User: The target is tubulin-specific chaperone A from Heterotrichida: MDIIYKMEADNKRQLKIKSGVVKRITREHDSYQKEIQKDKDRIEKLRDNNGGEHAIRKQEEVLQETIQMIPNTKKRLQDALEDLCNFMKENDTDQEMISSEEWAESNRIVEQAREVFF

The starting nanobody, numbered sequentially, is: QVQLVESGGGSVQAGGSLRLSCAASGTGYRILDMGWFRQAPGKEREGVAALRLDSGKTYYADSVKGRFTVSLDNAKNTVYLQMNSLKPEDTALYYCAAMFRHEGSGYNYFNSLYWGQGTQVTVSA

Predicted complex (target, then binder):
């Protein structure tokens, strides 16, 4: 009796942990993409305003540093998303799990992550 | 049960073409996304091309734009990757991936991510 409650509580806790990892990495990726776009816009403005070769080159270096973060972030997202989705699949007949708020939140997090991943 | 089966890999000289196929099988699921990923030796796996079925949007990595085309045959649940003007840099293990939605009511659904086994593409100079 108590063991079943502990197993269900542990599974909901694990679901929240796994979805939290996906959510954090999705936010990290979004932040890098926004930074990349800002850097590209700044380079374009410098070129349009005859901003000088040194300033453009320095800004391009900043852009490349940010771009270099993307492959690792996407790999981390892939691993986290696979882990979350596999866990949800393993629990897809557990009515307490699939009716929980943690499950609903995990679905929302997966929806956001799939847009980044695909 | 969902299964993804890739085919169409092989060896080709630079400038050549290959067409990859990925057939999705199974029942009780709706396909949300299908796409192609690749991993070259010593590199991270990267997205190559994807098709989002709910919006019809496509995605292409910058390195393949204008050379690769992703397409879908809904009748066969098969996504294709047409690879033209191949370069040695395109040498990699190519994976199909798909996100499926398992039906439920309200918040009782879930999505699942499946990968194919991969098909090797080798482009020689």
């Amino acid at each position: 009796m108590d063991i079943i409650y502990k197993m269900e509580a542990d599974n909901k806790r694990q679901l929240k942990i796994k979805s939290g990892v996906v959510k954090r990495i999705t936010r990290e990726h979004d932040s890098y993409q926004k930074e990349i776009q800002k850097d590209k816009d700044r380079i374009e403005k410098l070129r349009d305003n005859n901003g000088g070769e040194h300033a453009i080159r320095k800004q391009e270096e900043v852009l490349q540093e940010t771009i270099q973060m993307i492959p690792n972030t996407k790999k981390r997202l892939q691993d986290a998303l696979e882990d979350l989705c596999n866990f949800m699949k393993e629990n897809d007949t557990d009515q307490e799990m699939i009716s929980s708020e943690e499950w609903a939140e995990s679905n929302r997090i997966v929806e956001q992550a799939r847009e980044v991943f695909f | 049960q969902v299964q993804l089966v890739e085919s169409g890999g092989g060896s080709v000289q630079a400038g050549g073409s290959l067409r990859l196929s990925c057939a999705a099988s199974g029942t009780g699921y709706r396909i949300l996304d299908m796409g192609w990923f690749r991993q070259a030796p010593g590199k991270e796996r990267e997205g190559v091309a994807a098709l989002r079925l709910d919006s019809g949007k496509t995605y292409y990595a910058d390195s393949v734009k204008g050379r690769f085309t992703v397409s879908l045959d809904n009748a066969k649940n098969t996504v294709y990757l047409q690879m033209n003007s191949l370069k040695p840099e395109d040498t990699a293990l190519y994976y199909c991936a798909a996100m499926f939605r398992h039906e439920g009511s309200g918040y009782n659904y879930f999505n699942s991510l499946y990968w194919g086994q991969g098909t090797q593409v080798t482009v020689s100079a």

Model: All structures and binding outcomes here are computed by a model, and none is measured experimentally.

User: The first step mutates the binder's Asp33 to Ile. This CDR1 aspartate forms a salt bridge with the target's Arg114 and rests against Phe118. What happens?

Model: The variant is a far poorer predicted binder than the start, which remains the reference. It cannot be placed reliably, probably because isoleucine offers Arg114 no countercharge.

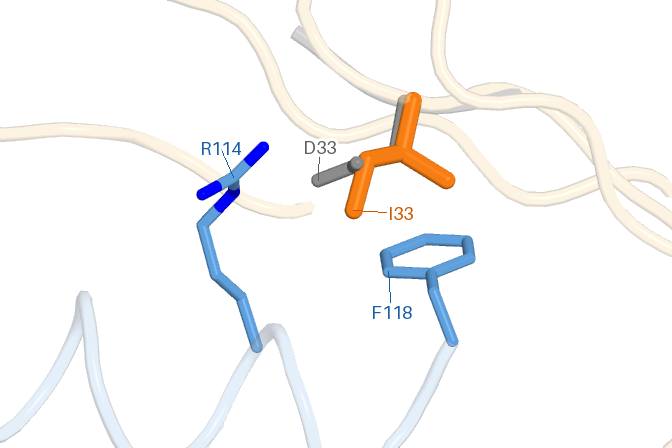
Asp33 to Ile near Arg114 and Phe118, overlaid on the reference pose, with the old side chain gray, the new one orange and target residues blue. Dashes in these pictures mark polar contacts in a single prediction; some don't hold up in repeat predictions, and the text doesn't count them.

User: What about Arg52 to Asn with Phe110 to Thr? Arg52, in CDR2, pairs with the target's Glu115 beside the like-charged Arg114. Phe110, in CDR3, lies against Lys89, Asp92 and Trp103.

Model: The modelled interaction gets much weaker. The pose shifts, Asn52 meets Phe118, and Thr110 keeps only Asp92. Losing the ring's broad contact may matter, though neither mutation is isolated.

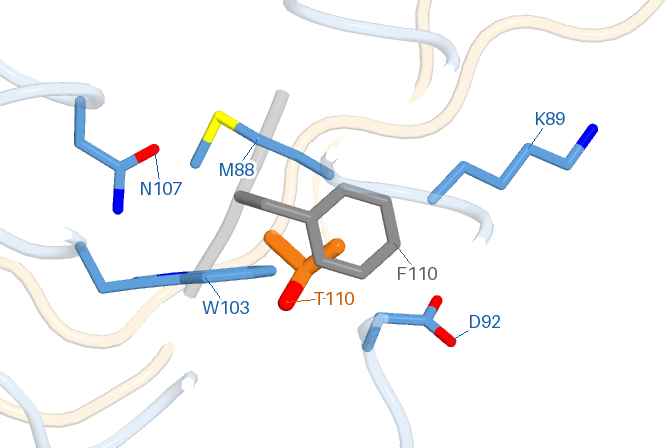
Phe110 to Thr among Met88, Lys89, Asp92 and Trp103.

User: Next are Asn108 to Leu and Leu113 to Trp, in CDR3. Asn108 grazes the target's Ile98 and Ser99, while Leu113 contacts Glu82, Phe117 and Phe118.

Model: This scores far below the reference, with no dependable pose. Tryptophan may be too bulky here, but Leu108 could also be responsible.

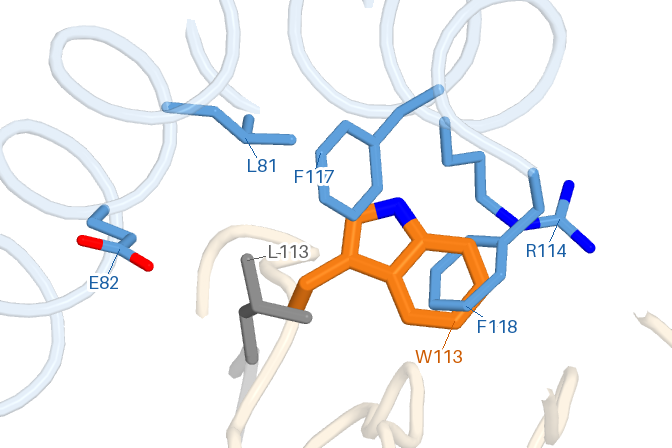
Leu113 to Trp, overlaid near Glu82, Phe117 and Phe118.

User: And Ala50 to Trp in CDR2, with Ala97 to Tyr in CDR3? Both alanines touch the target's Phe118.

Model: The result is a better predicted binder and becomes the reference. Trp50 reaches Phe117 and Phe118, while Tyr97 meets Gln78 and Phe117 and hydrogen-bonds to Glu82. The rings likely fill space the alanines leave empty, outweighing lost contacts elsewhere.

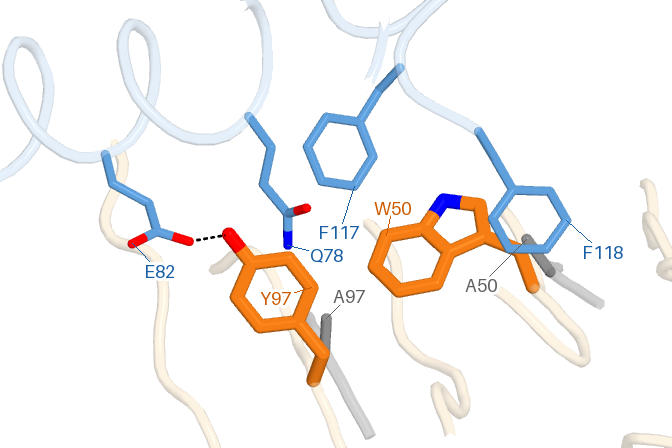
Ala50 to Trp and Ala97 to Tyr beside Gln78, Glu82, Phe117 and Phe118.

User: Suppose that Tyr97 goes to Glu, and Asn108, now against the target's Ile98, to Arg?

Model: That is greatly inferior by the score. Glu97 hydrogen-bonds to Gln78 but loses Phe117 and Glu82, and Arg108 only brushes Ile98 and Ser99. An acid plausibly sits badly near Glu82.

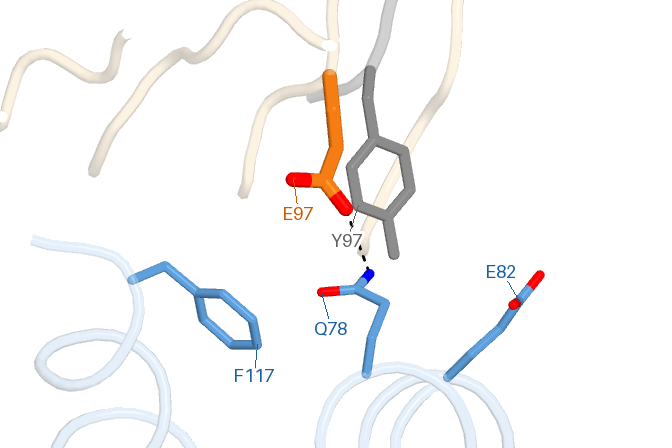
Tyr97 to Glu near Gln78, Glu82 and Phe117.

User: How do Arg52 to Lys and Phe110 to Pro fare? The old residues still engage the target's Glu115 and its Trp103 patch, respectively.

Model: Predicted binding weakens sharply, and the placement becomes uncertain. Lysine keeps the charge, so suspicion falls more on proline, which removes the aromatic ring and constrains the backbone.

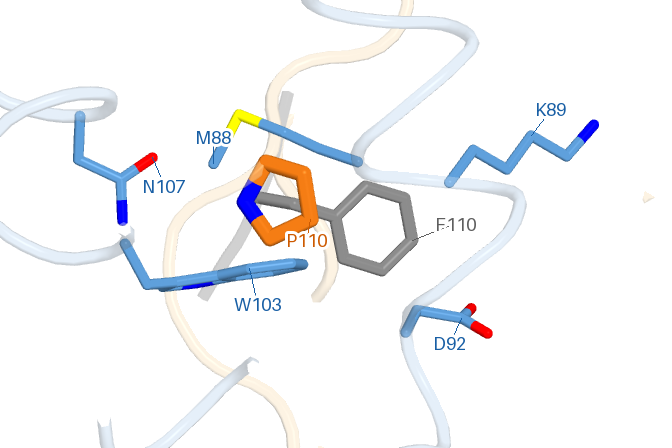
Phe110 to Pro, overlaid near Lys89, Asp92 and Trp103.

User: In CDR2, Asp54 forms a salt bridge with the target's Arg114, and Tyr59 leans on Phe118. What of Asp54 to Phe with Tyr59 to Arg?

Model: The pair scores below the reference. Arg59 keeps Phe118 and hydrogen-bonds to the Glu115 backbone, but Phe54 finds no stable partner. The missing salt bridge may contribute, as may Tyr97 losing Gln78 and Glu82.

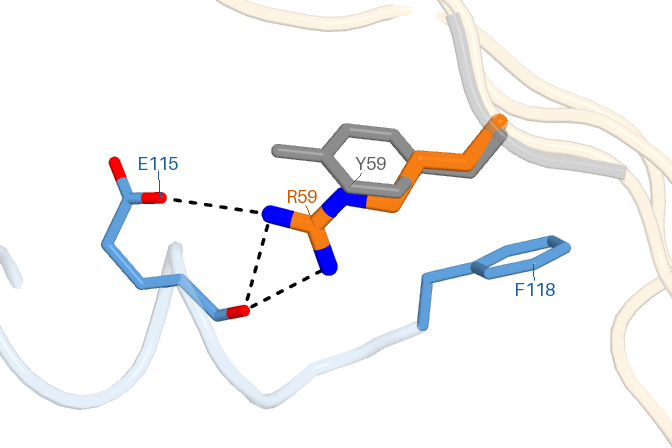
Tyr59 to Arg beside Glu115 and Phe118.

User: Now take Leu32 to Gln in CDR1 and Tyr107 to Phe in CDR3. Leu32 touches the target's Arg114, and Tyr107 makes a backbone hydrogen bond with the target's Asn107.

Model: The score is essentially unchanged, and the reference stays. Gln32 skims Glu111 and Arg114, and Phe107 has no lasting contact, suggesting that both original contacts are dispensable.

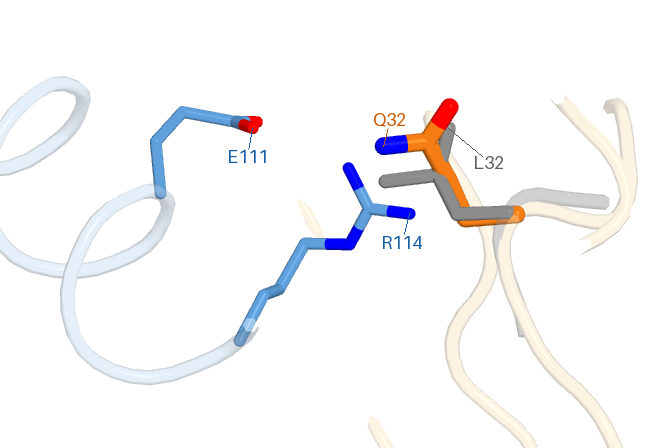
Leu32 to Gln near Glu111 and Arg114.

User: What if Leu32, by the target's Arg114, goes to Ile, and Phe110, by Trp103, to Gln?

Model: The design falls far below the reference in score and has no trustworthy pose. Since position 32 tolerates glutamine, losing Phe110 is the likelier cause.

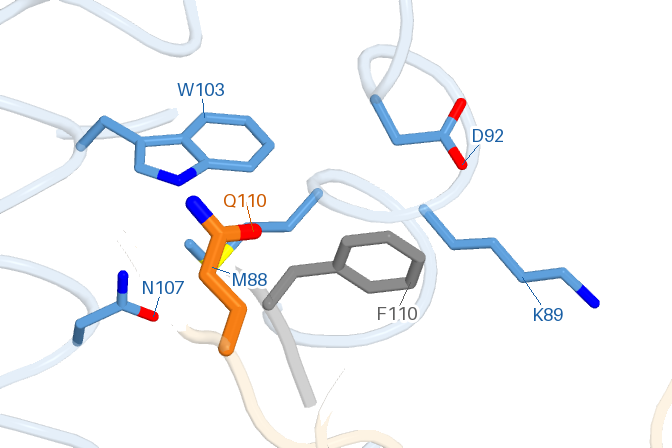
Phe110 to Gln, overlaid near Lys89, Asp92 and Trp103.

User: Does Arg52 to Asp help on its own? The arginine pairs with the target's Glu115 but sits near Arg114.

Model: The modelled interaction gets weaker. Asp52 bridges to Arg114, and the binder's Lys57 takes over Glu115. However, Trp50 loses Phe117 and Tyr97 loses Gln78 and Glu82, which may cost more than the new pairs bring.

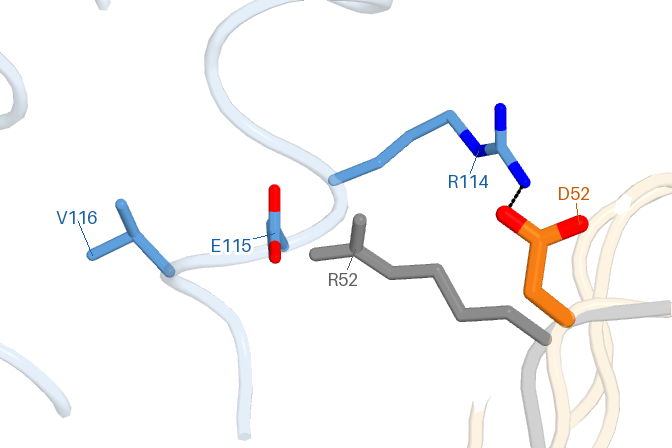
Arg52 to Asp beside Arg114, Glu115 and Val116.

User: And Arg52 to Glu with Asn108 to Val, changing the residues by the target's Glu115 and Ile98?

Model: This is a much poorer predicted binder, without a credible pose. An acid at 52 again looks unfavorable, although valine's share is unknown.

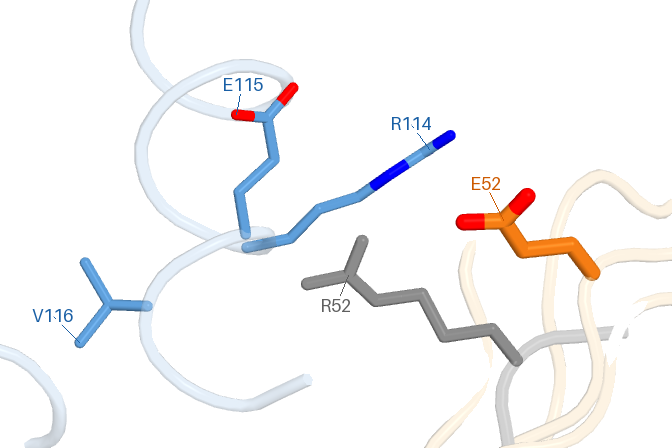
Arg52 to Glu near Arg114, Glu115 and Val116.

User: Consider Asn111 to Tyr with Leu113 to Phe, in CDR3. Asn111 touches the target's Val110, and Leu113 now contacts Leu81 and Glu82.

Model: Together they are superior by the score and give the new reference. Tyr111 spreads across Asn107, Val110 and Glu111, hydrogen-bonding to the last, while Phe113 adds Cys85. The rings probably cover these helices more fully, though their contributions cannot be separated.

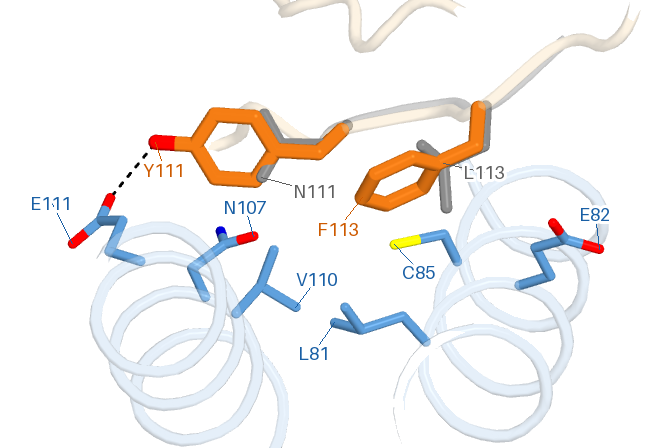
Asn111 to Tyr and Leu113 to Phe against Leu81, Cys85, Val110 and Glu111.

User: Gly104, in CDR3, makes no persistent contact. What does Gly104 to Leu do?

Model: The modelled interaction gets stronger, so the mutation joins the reference. Leu104 settles against the target's Asp92 and Ile98, apparently burying surface that glycine cannot reach.

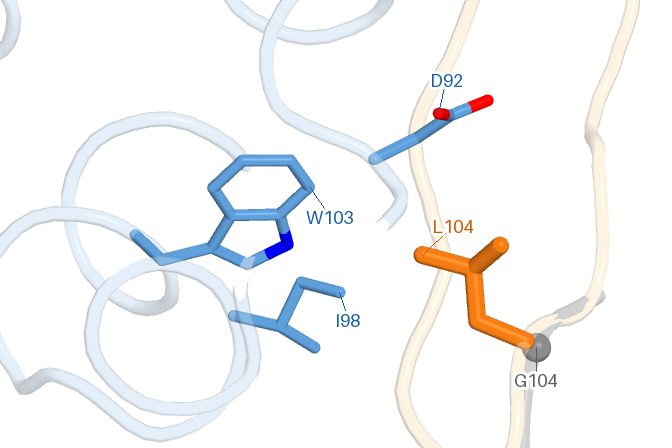
Gly104 to Leu near Asp92, Ile98 and Trp103.

User: What about that Leu104 to Arg, plus Asp33 to Phe, at the salt bridge with the target's Arg114?

Model: It scores far below the reference. Arg104 pairs with Asp92 but leaves Ile98, Phe33 meets Phe118, and the framework's Phe37 loses Gln78, Phe117 and Phe118. The new salt bridge seemingly cannot offset these losses and that of Asp33.

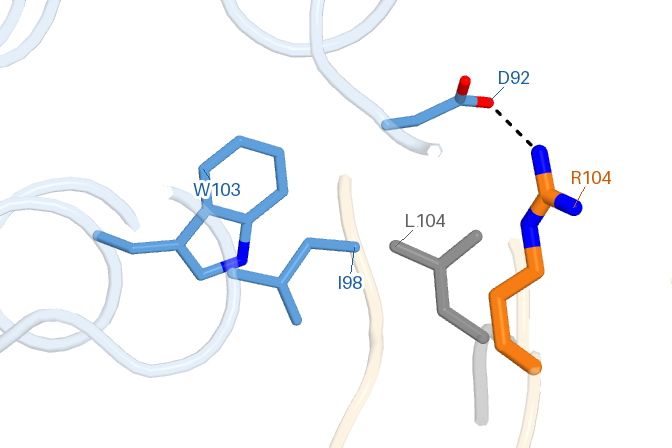
Leu104 to Arg near Asp92, Ile98 and Trp103.

User: Then Asp33 to Val with Trp50 to Ala? The old residues engage the target's Arg114 and Phe118, respectively.

Model: The variant is inferior by the score. Both new residues touch Phe118, but Asp33's salt bridge is gone, a likely cost given the isoleucine result.

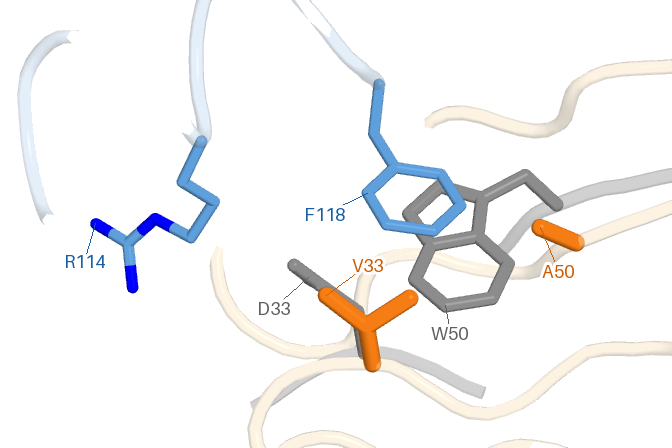
Asp33 to Val and Trp50 to Ala beside Arg114 and Phe118.

User: How about Tyr109 to Val with Tyr111 to Phe? Both CDR3 tyrosines touch the target's Asn107 and hydrogen-bond to Glu111.

Model: That makes a poorer predicted binder. Val109 retains backbone hydrogen bonds with Trp103 and Asn107, and Phe111 keeps its packing. Neither bonds to Glu111, which suggests the hydroxyls matter.

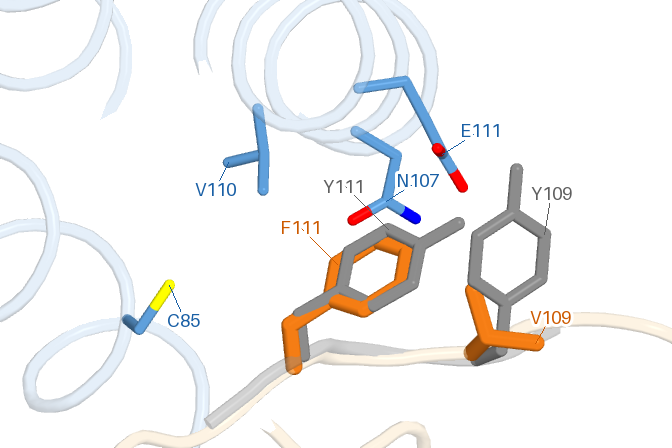
Tyr109 to Val and Tyr111 to Phe near Asn107, Val110 and Glu111.

User: And Leu104 to Asn with Tyr111 to Arg? Leu104 lies on the target's Asp92 and Ile98, and Tyr111 on Asn107, Val110 and Glu111.

Model: The modelled interaction gets far weaker, and no reliable pose emerges. These polar replacements presumably suit Ile98 and Val110 poorly.

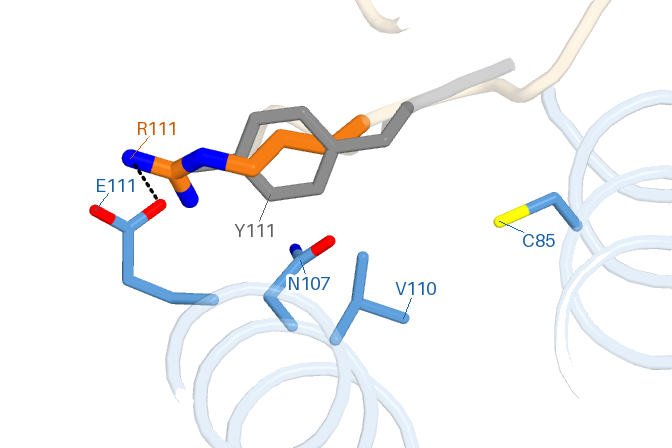
Tyr111 to Arg, overlaid near Asn107, Val110 and Glu111.

User: What follows from Trp50 to Met with Arg52 to Gly? Trp50 touches the target's Phe118, while Arg52 engages Glu115 and the Arg114 backbone.

Model: The pair scores about level with the reference, which stays. Met50 keeps Phe118, Gly52 hardly reaches it, and Phe37 loses its contacts. The binder's Lys57 picks up Glu115, perhaps making Arg52 replaceable.

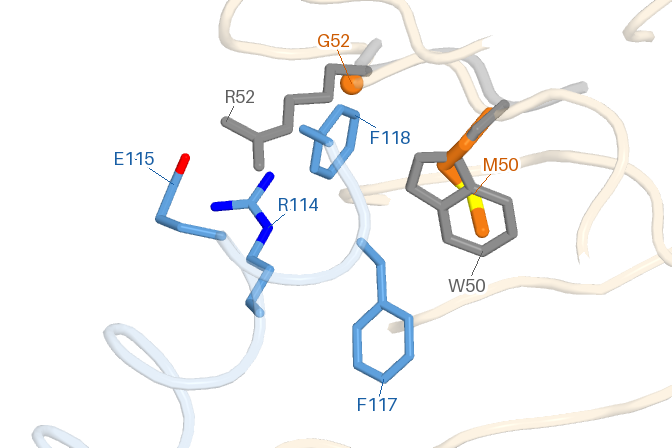
Trp50 to Met and Arg52 to Gly near Arg114, Glu115, Phe117 and Phe118.

User: Which design is best overall?

Model: It carries Trp50, Tyr97, Leu104, Tyr111 and Phe113, and scores far above the start, with a confidently predicted interface: QVQLVESGGGSVQAGGSLRLSCAASGTGYRILDMGWFRQAPGKEREGVAWLRLDSGKTYYADSVKGRFTVSLDNAKNTVYLQMNSLKPEDTALYYCYAMFRHELSGYNYFYSFYWGQGTQVTVSA

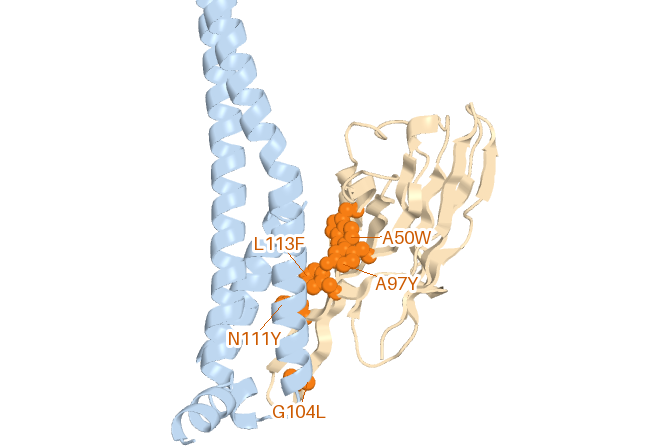
The final complex, target pale blue and binder pale orange, with changed side chains as orange spheres.

User: What does this target want from a binder?

Model: The predictions favor large, mostly aromatic side chains: the binder's Phe37, Trp50 and Tyr97 around the target's Phe117 and Phe118, Phe110 by Trp103, Phe113 on Leu81 and Cys85, and Leu104 on Ile98. Methionine may also serve at 50. They favor acids at binder positions 33 and probably 54, facing Arg114, and tyrosines at 97, 109 and 111, bonding to the target's Glu82 and Glu111.

They argue against nonpolar residues at 33, acids at 52, and losing the ring at 110. Charged or polar replacements at 97, 104 and 111 also look unfavorable, though most of this evidence comes from paired mutations.